Side-chain substitutions in a minibinder for a plant zinc-binding domain protein

We start with a 67-residue minibinder that lays its first and third helices against a largely helical surface of its target, a reverse transcriptase zinc-binding domain-containing protein from the Fagaceae. The structures and outcomes here come from computation, so they are plausible predictions that nobody has measured.

The target sequence, possibly one domain of the protein: MQAYRVALDLQNKYPAEHSQARHDGSVWRKIWRLNVPPKVRTLLWRACSNILPTRENLQRRKVQIDPKCEICLQHPETTCHVLWECPFARDIWSVAGRRIQKSPTGTSDFFSLFRSMANRLSKQELESWAMVVWAIWGARNKFYFKKTQLQPLGIVEGAISMLNDFQRLIASQTTPCRRYQAYNLVTKN

The starting binder: DLTDDEEDKYGNELMKLYVKYEHKYKKLEDLIAAVIKEFRKNNPDLEKSKRDALIKMFKKPAKEMHQ

Structure prediction before any mutation:
């Protein structure tokens, strides 16, 4: 909410600029354009819409649950807490590359954090950032349901390896001749 | 035309409705119909052209989340 108002205020301060540029589209369109596995896009849509099943959101949906983060024990488990601010998340971000771990100023919720990162990072950097966000949610779930604490560097390396594998797979599926080649193999019988 | 802020505001509402109904329907088409029905009820003054554009924008994320 607050980053939404900051973005409106900036737009109002520069109304005379008629540059077409750039931007850029809604958060929804930015998520849609990421070349990441669909499960990562799905996580981002839930996170940006504040519907991810964090302990705070479950409490809002009338589940009888203490909203406190059970990993750090210090704050409610909001979306931005679990994915970004919690010391558990910060340990993972600390090994994830300097540009993607740097916090923007003035963000108070995950929607505004995502929008700020999307405006600052290149598309490839944002795709890596999105993979790490997804991996942190996976690591949180392993802590809560299997009592397993994963190592931060392994989490980050696994996320980036999955991104690379996905993008190589997608590039091979969009080659114009691939469907034709597969069809020819099938018609042998 | 929808502004970026309108897309975000109403897109977030559509996703919340999706989650409300996602365990109540097995077929995507029935889930989308329930979401659209309540979206129209909640936003009776929204222009039809804007509503139709938002629904079109919502359907592909809904398909990805449903699979």

On the first helix, the binder's Asp4, Glu7 and Asp8 meet the target's Gly25 to Arg29, while Met15 rests on target Trp28 and Val19 on Ile51. On the third, Lys60, Pro61, Glu64 and Met65 face a patch that includes target Trp32, Arg41 and Trp45. We compare each candidate with the best design so far, which we call the reference. Substitutions are always in the binder.

Binding after Val19 to Thr is predicted to be better than that of the reference. Both side chains pack on target Ile51, and threonine keeps valine's branched shape while adding a hydroxyl. Elsewhere, binder Asp5 gains a salt bridge to target Arg115 and Glu64 reaches Pro38, while Met65 leaves Arg46. The local contact does not explain the gain. Thr19 is carried forward.

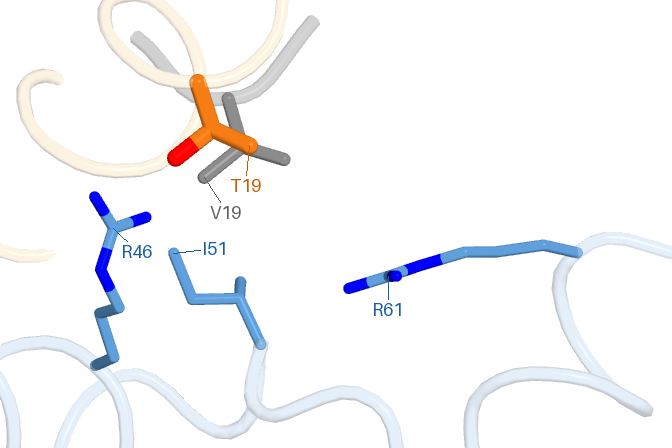
Val19 to Thr beside target Arg46, Ile51 and Arg61, with the old side chain gray, the new one orange and target residues blue. Only one of the repeated predictions is pictured each time, with dashes for its possible hydrogen bonds; the text follows the consensus of the predictions, so the two can differ.

Next we evaluate Glu64 to Tyr, and the result is a looser predicted binder than the reference. The glutamate packs on target Trp32 and Pro38 and forms a salt bridge with Arg41. Tyrosine keeps only Trp32, and binder Met65 loses touch with target Trp45. A neutral ring seems a poor trade for a charge that complements the arginine, so Glu64 stays.

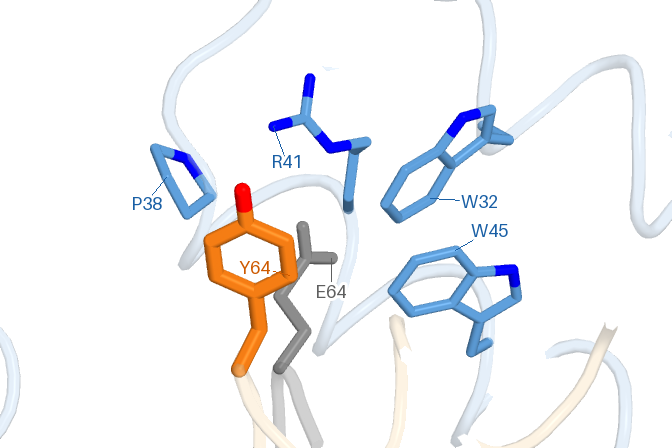
Glu64 to Tyr near target Trp32, Pro38, Arg41 and Trp45.

Swapped into the reference together, Met15 to Asn, Ala53 to Glu and Met65 to Tyr severely impair predicted binding. In the reference, Met15 lies against target Trp28, Arg46, Ser49 and Ile51, Met65 lies against Thr42 and Trp45, and Ala53 has no consistent partner. The candidate cannot be placed reliably on the target, and we cannot single out a cause. We keep none of the three.

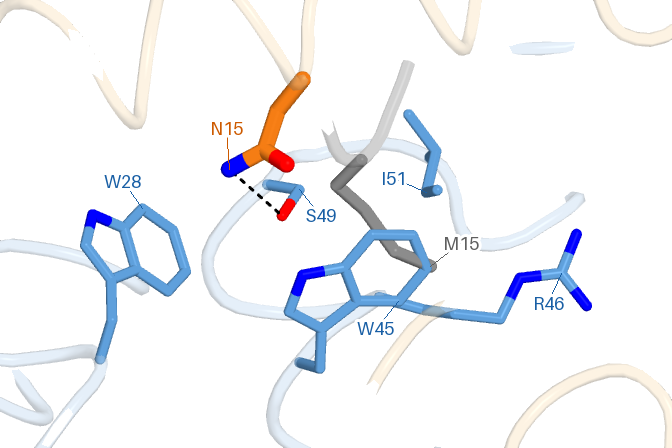
Met15 to Asn with target Trp28, Trp45, Arg46, Ser49 and Ile51.

With Pro61 to Phe, predicted affinity probably stays level with the reference. Proline touches target Trp32 and Trp45, and the larger ring adds Trp28 and Ile31. However, binder Asp8 loses its hydrogen bond to the target's Trp28 backbone, and Glu64 slips off Pro38. These losses may offset the extra hydrophobic packing. The reference is unchanged.

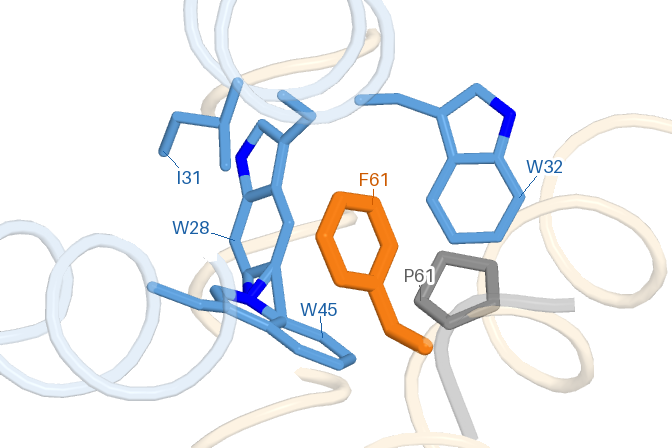
Pro61 to Phe among target Trp28, Ile31, Trp32 and Trp45.

The sequence containing Met15 to Asp, Glu64 to Ser and Met65 to Ala is expected to bind far more loosely. No dependable arrangement of the complex emerges. Shorter side chains replace both methionines and the partner of target Arg41, so lost packing and lost charge pairing are plausible causes, though we cannot separate them. The candidate is dropped.

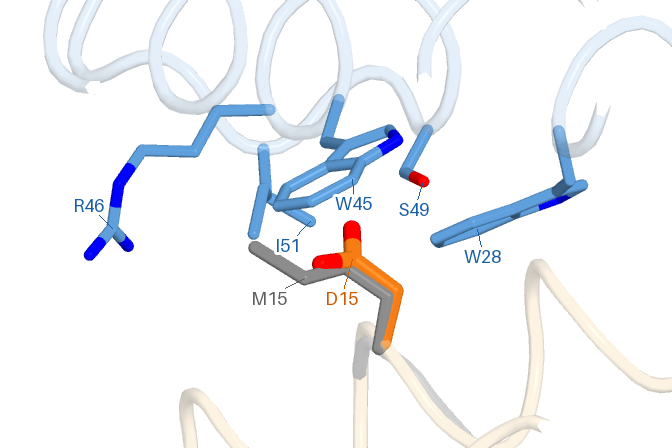
Met15 to Asp, with the variant laid onto the earlier design's pose beside target Trp28, Trp45, Arg46, Ser49 and Ile51.

For this binder, Met15 to Asn alone hinders predicted binding. Asparagine still touches target Trp28 and Ser49 and adds a hydrogen bond to the serine, but it no longer reaches Arg46 or Ile51. The binder's Asp8 and Glu64 also lose their contacts with the target's Trp28 backbone and Pro38, respectively. With these neighbours, the new hydrogen bond apparently cannot repay the lost packing, and the reference stands.

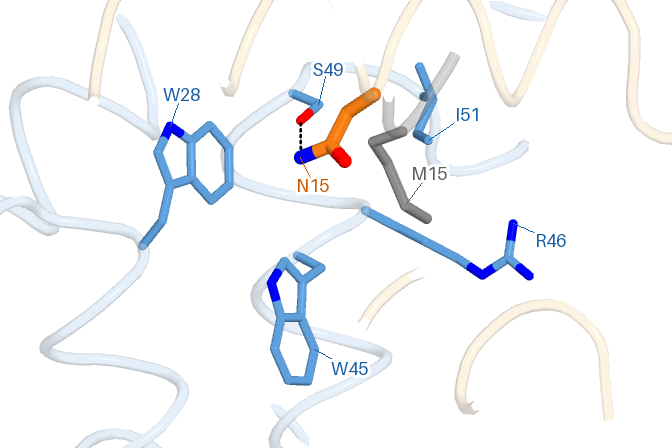
Met15 to Asn near target Trp28, Trp45, Arg46, Ser49 and Ile51.

Binding after Glu7 to Asn is computed to be far worse than that of the reference. Either residue hydrogen-bonds to target Ser26, but only glutamate packs on Arg29 and forms a salt bridge with it. Binder Asp8 again loses its bond to the Trp28 backbone. Asparagine is shorter and uncharged, which suggests that reach and negative charge matter here. We keep Glu7.

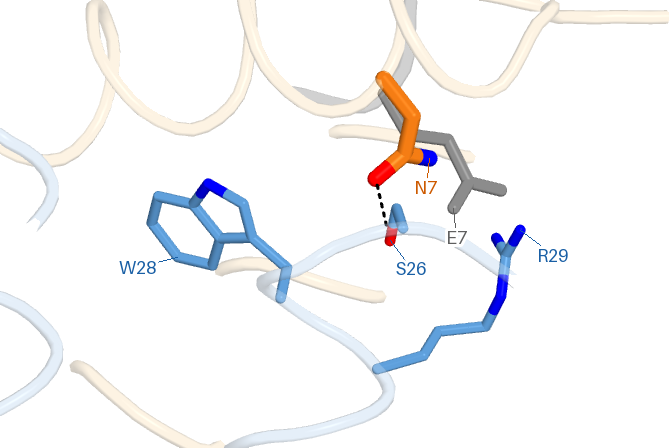
Glu7 to Asn beside target Ser26, Trp28 and Arg29.

Now we evaluate Asp8 to Phe, Met15 to Gln and Lys60 to Phe, and the result is a much looser predicted binder, whose position on the target is uncertain. In the reference, Asp8 hydrogen-bonds to the backbone of target Val27 and Trp28, which a phenylalanine side chain cannot do. That may contribute, but Met15's packing and Lys60's contact with target Trp32 are put at risk too. Nothing is carried forward.

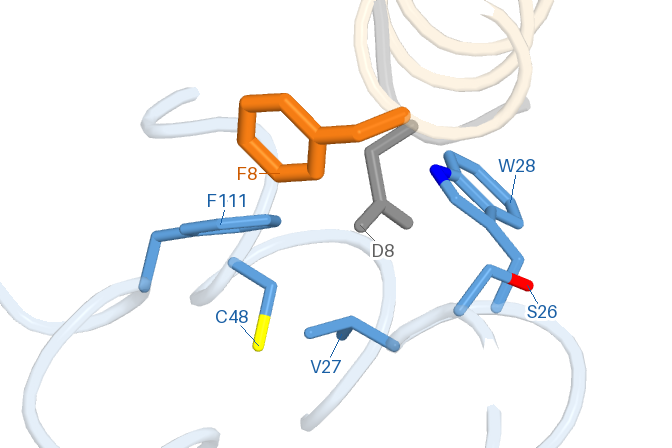
Asp8 to Phe, with the variant laid onto the earlier design's pose near target Ser26, Val27, Trp28 and Phe111.

Swapped into the reference, Lys16 to Gln leaves predicted binding about the same. Lysine packs on target Ile51, whereas glutamine hydrogen-bonds to the backbone of Ser49. Meanwhile, binder Asn12 loses its own hydrogen bond to Ser49. This looks like an even exchange, and Lys16 remains.

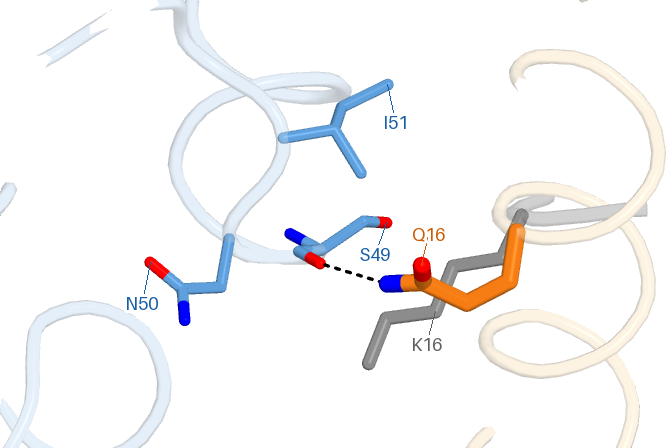
Lys16 to Gln beside target Ser49, Asn50 and Ile51.

With Glu64 to Met, predicted affinity probably sinks below the reference. Methionine preserves the packing on target Trp32 and Pro38 and adds Thr42, but it cannot form the salt bridge with Arg41. Taken with the tyrosine result, this points to charge as the valuable feature here. Glu64 stays.

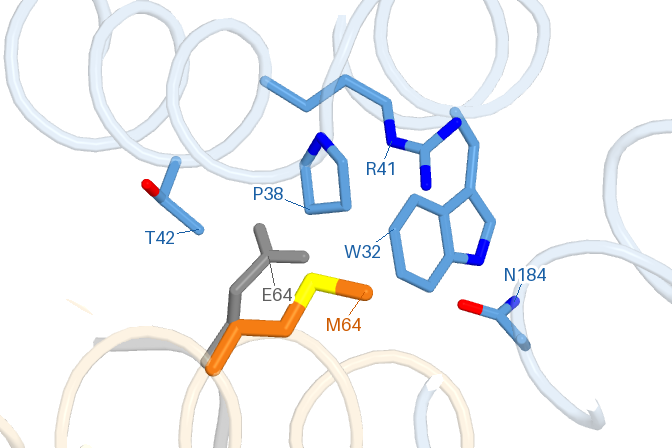
Glu64 to Met, with the old binder laid onto the new pose near target Trp32, Pro38, Arg41 and Thr42.

The sequence containing Met15 to Asn, Pro61 to Phe and Met65 to Tyr is expected to bind more tightly. Asn15 gives up methionine's broad packing and hydrogen-bonds to target Trp45 and Ser49. Phe61 keeps proline's contacts with Trp32 and Trp45 and extends to Trp28, Ile31 and Arg41. Tyr65 retains Thr42 and Trp45 and adds a hydrogen bond to Arg46. Binder Tyr18 also comes onto Trp45, although Asp8 and Asn12 each lose a hydrogen bond.

Recall that Asn15 alone is unfavorable, Phe61 alone is neutral, and Asn15 with Tyr65 fares very poorly alongside Glu53 and Pro61. The new residues may fit around target Trp45 as a group, but none can take the credit individually. All three enter the reference.

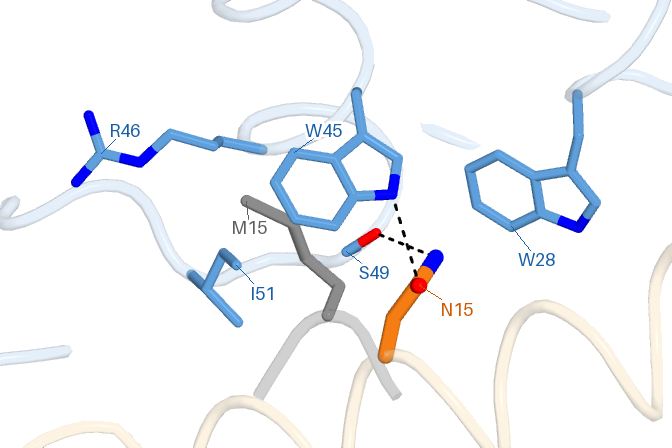
Met15 to Asn among target Trp28, Trp45, Arg46, Ser49 and Ile51.

For this binder, combining Glu7 to Arg, Phe61 to Tyr and Glu64 to Phe greatly hinders predicted binding. There is no trustworthy pose to inspect. The candidate removes the acidic partners of target Arg29 and Arg41, puts a positive charge near the former, and brings a hydroxyl to a hydrophobic patch. Any of these could contribute, and we discard the set.

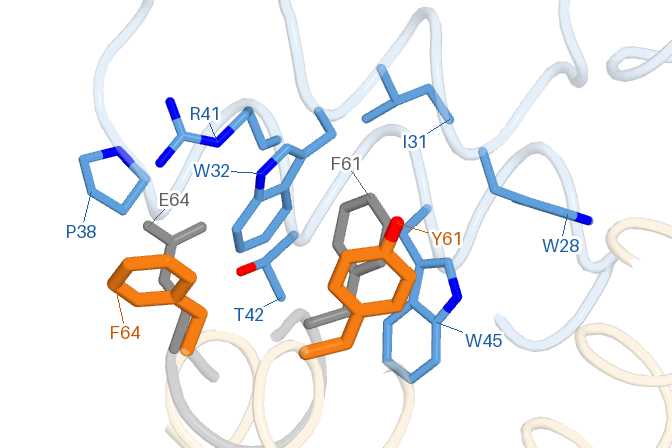
Phe61 to Tyr and Glu64 to Phe near target Trp28, Trp32, Arg41 and Trp45.

Binding after Tyr18 to Met is predicted to be far worse than that of the reference. Tyrosine packs on target Trp45 and Ile51, while methionine holds only Trp45. Binder Asn15 loses its hydrogen bond to Trp45, and Asp8 loses a hydrogen bond with Trp28 and a salt bridge with Arg115, although Met57 gains contact with Trp28. The rigid ring may steady the interface beyond its own contacts. Tyr18 is retained.

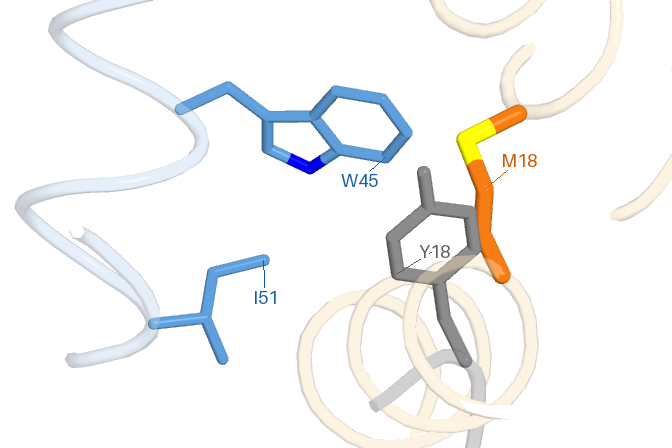
Tyr18 to Met beside target Trp45 and Ile51.

We next evaluate Asn12 to Leu, and the result is a much tighter predicted binder than the reference. By now asparagine only grazes target Trp28 and Ser49. Leucine packs against both, and binder Met57 also settles onto Trp28. A hydrophobic side chain probably covers this tryptophan better than an amide that has lost its hydrogen bond to Ser49. Leu12 joins the reference.

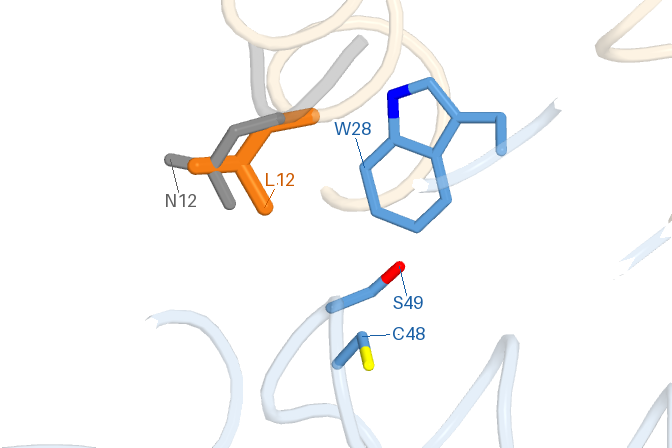
Asn12 to Leu beside target Trp28, Cys48 and Ser49.

Swapped into the reference together, Lys16 to Phe, Phe61 to Leu and Tyr65 to Ala sharply impair predicted binding, leaving no clear placement on the target. Lys16 only brushes target Ser49 and Asn50 in the reference, but Phe61 and Tyr65 both press on Trp45 and nearby residues. Removing those rings is a plausible cause, though the new bulk at position 16 could also matter. The reference stands.

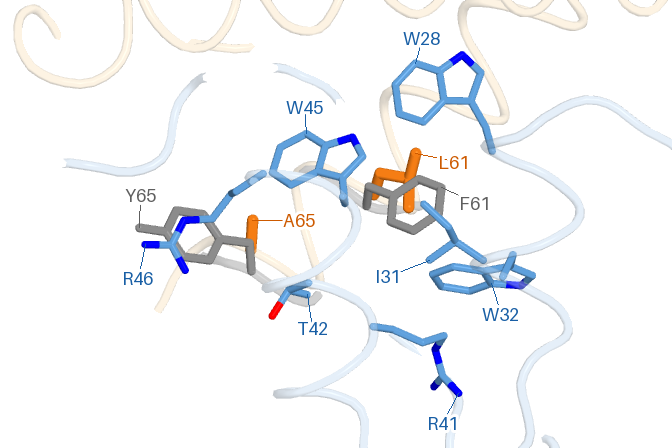
Phe61 to Leu and Tyr65 to Ala, with the variant laid onto the earlier design's pose near target Trp28, Trp32, Thr42, Trp45 and Arg46.

The best design overall therefore carries Leu12, Asn15, Thr19, Phe61 and Tyr65. It is predicted to bind far better than the starting design, and its interface is modelled with confidence.

The final binder: DLTDDEEDKYGLELNKLYTKYEHKYKKLEDLIAAVIKEFRKNNPDLEKSKRDALIKMFKKFAKEYHQ

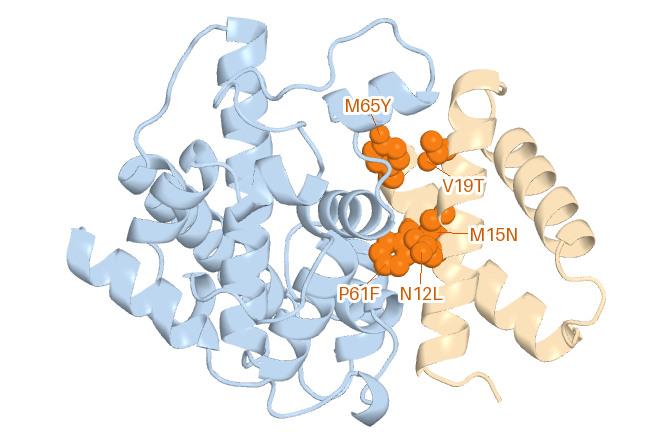
The whole final complex, with the target pale blue, the binder pale orange and the side chains that differ from the start as orange spheres.

So what does this target want? The predictions favor hydrophobic cover for its Trp28, Trp32 and Trp45. On the binder, that means leucine at position 12 against Trp28, tyrosine at 18 against Trp45, and phenylalanine at 61 among the tryptophans. Phe61 pays off in company with Tyr65, which meets target Thr42, Trp45 and Arg46, and Asn15, which hydrogen-bonds to Trp45 and Ser49. Threonine is preferred to valine at 19, beside target Ile51, while position 16 accepts lysine or glutamine.

The predictions also favor acidic side chains around that packing: Glu7 for target Arg29 and Glu64 for Arg41. Asp8 holds the target's Val27 backbone and Arg115, though it is never changed on its own. They argue against neutralizing either glutamate, even in exchange for more packing at 64, against replacing the ring at 18 with methionine, and against shortening Met15 to asparagine without the accompanying aromatic residues at 61 and 65.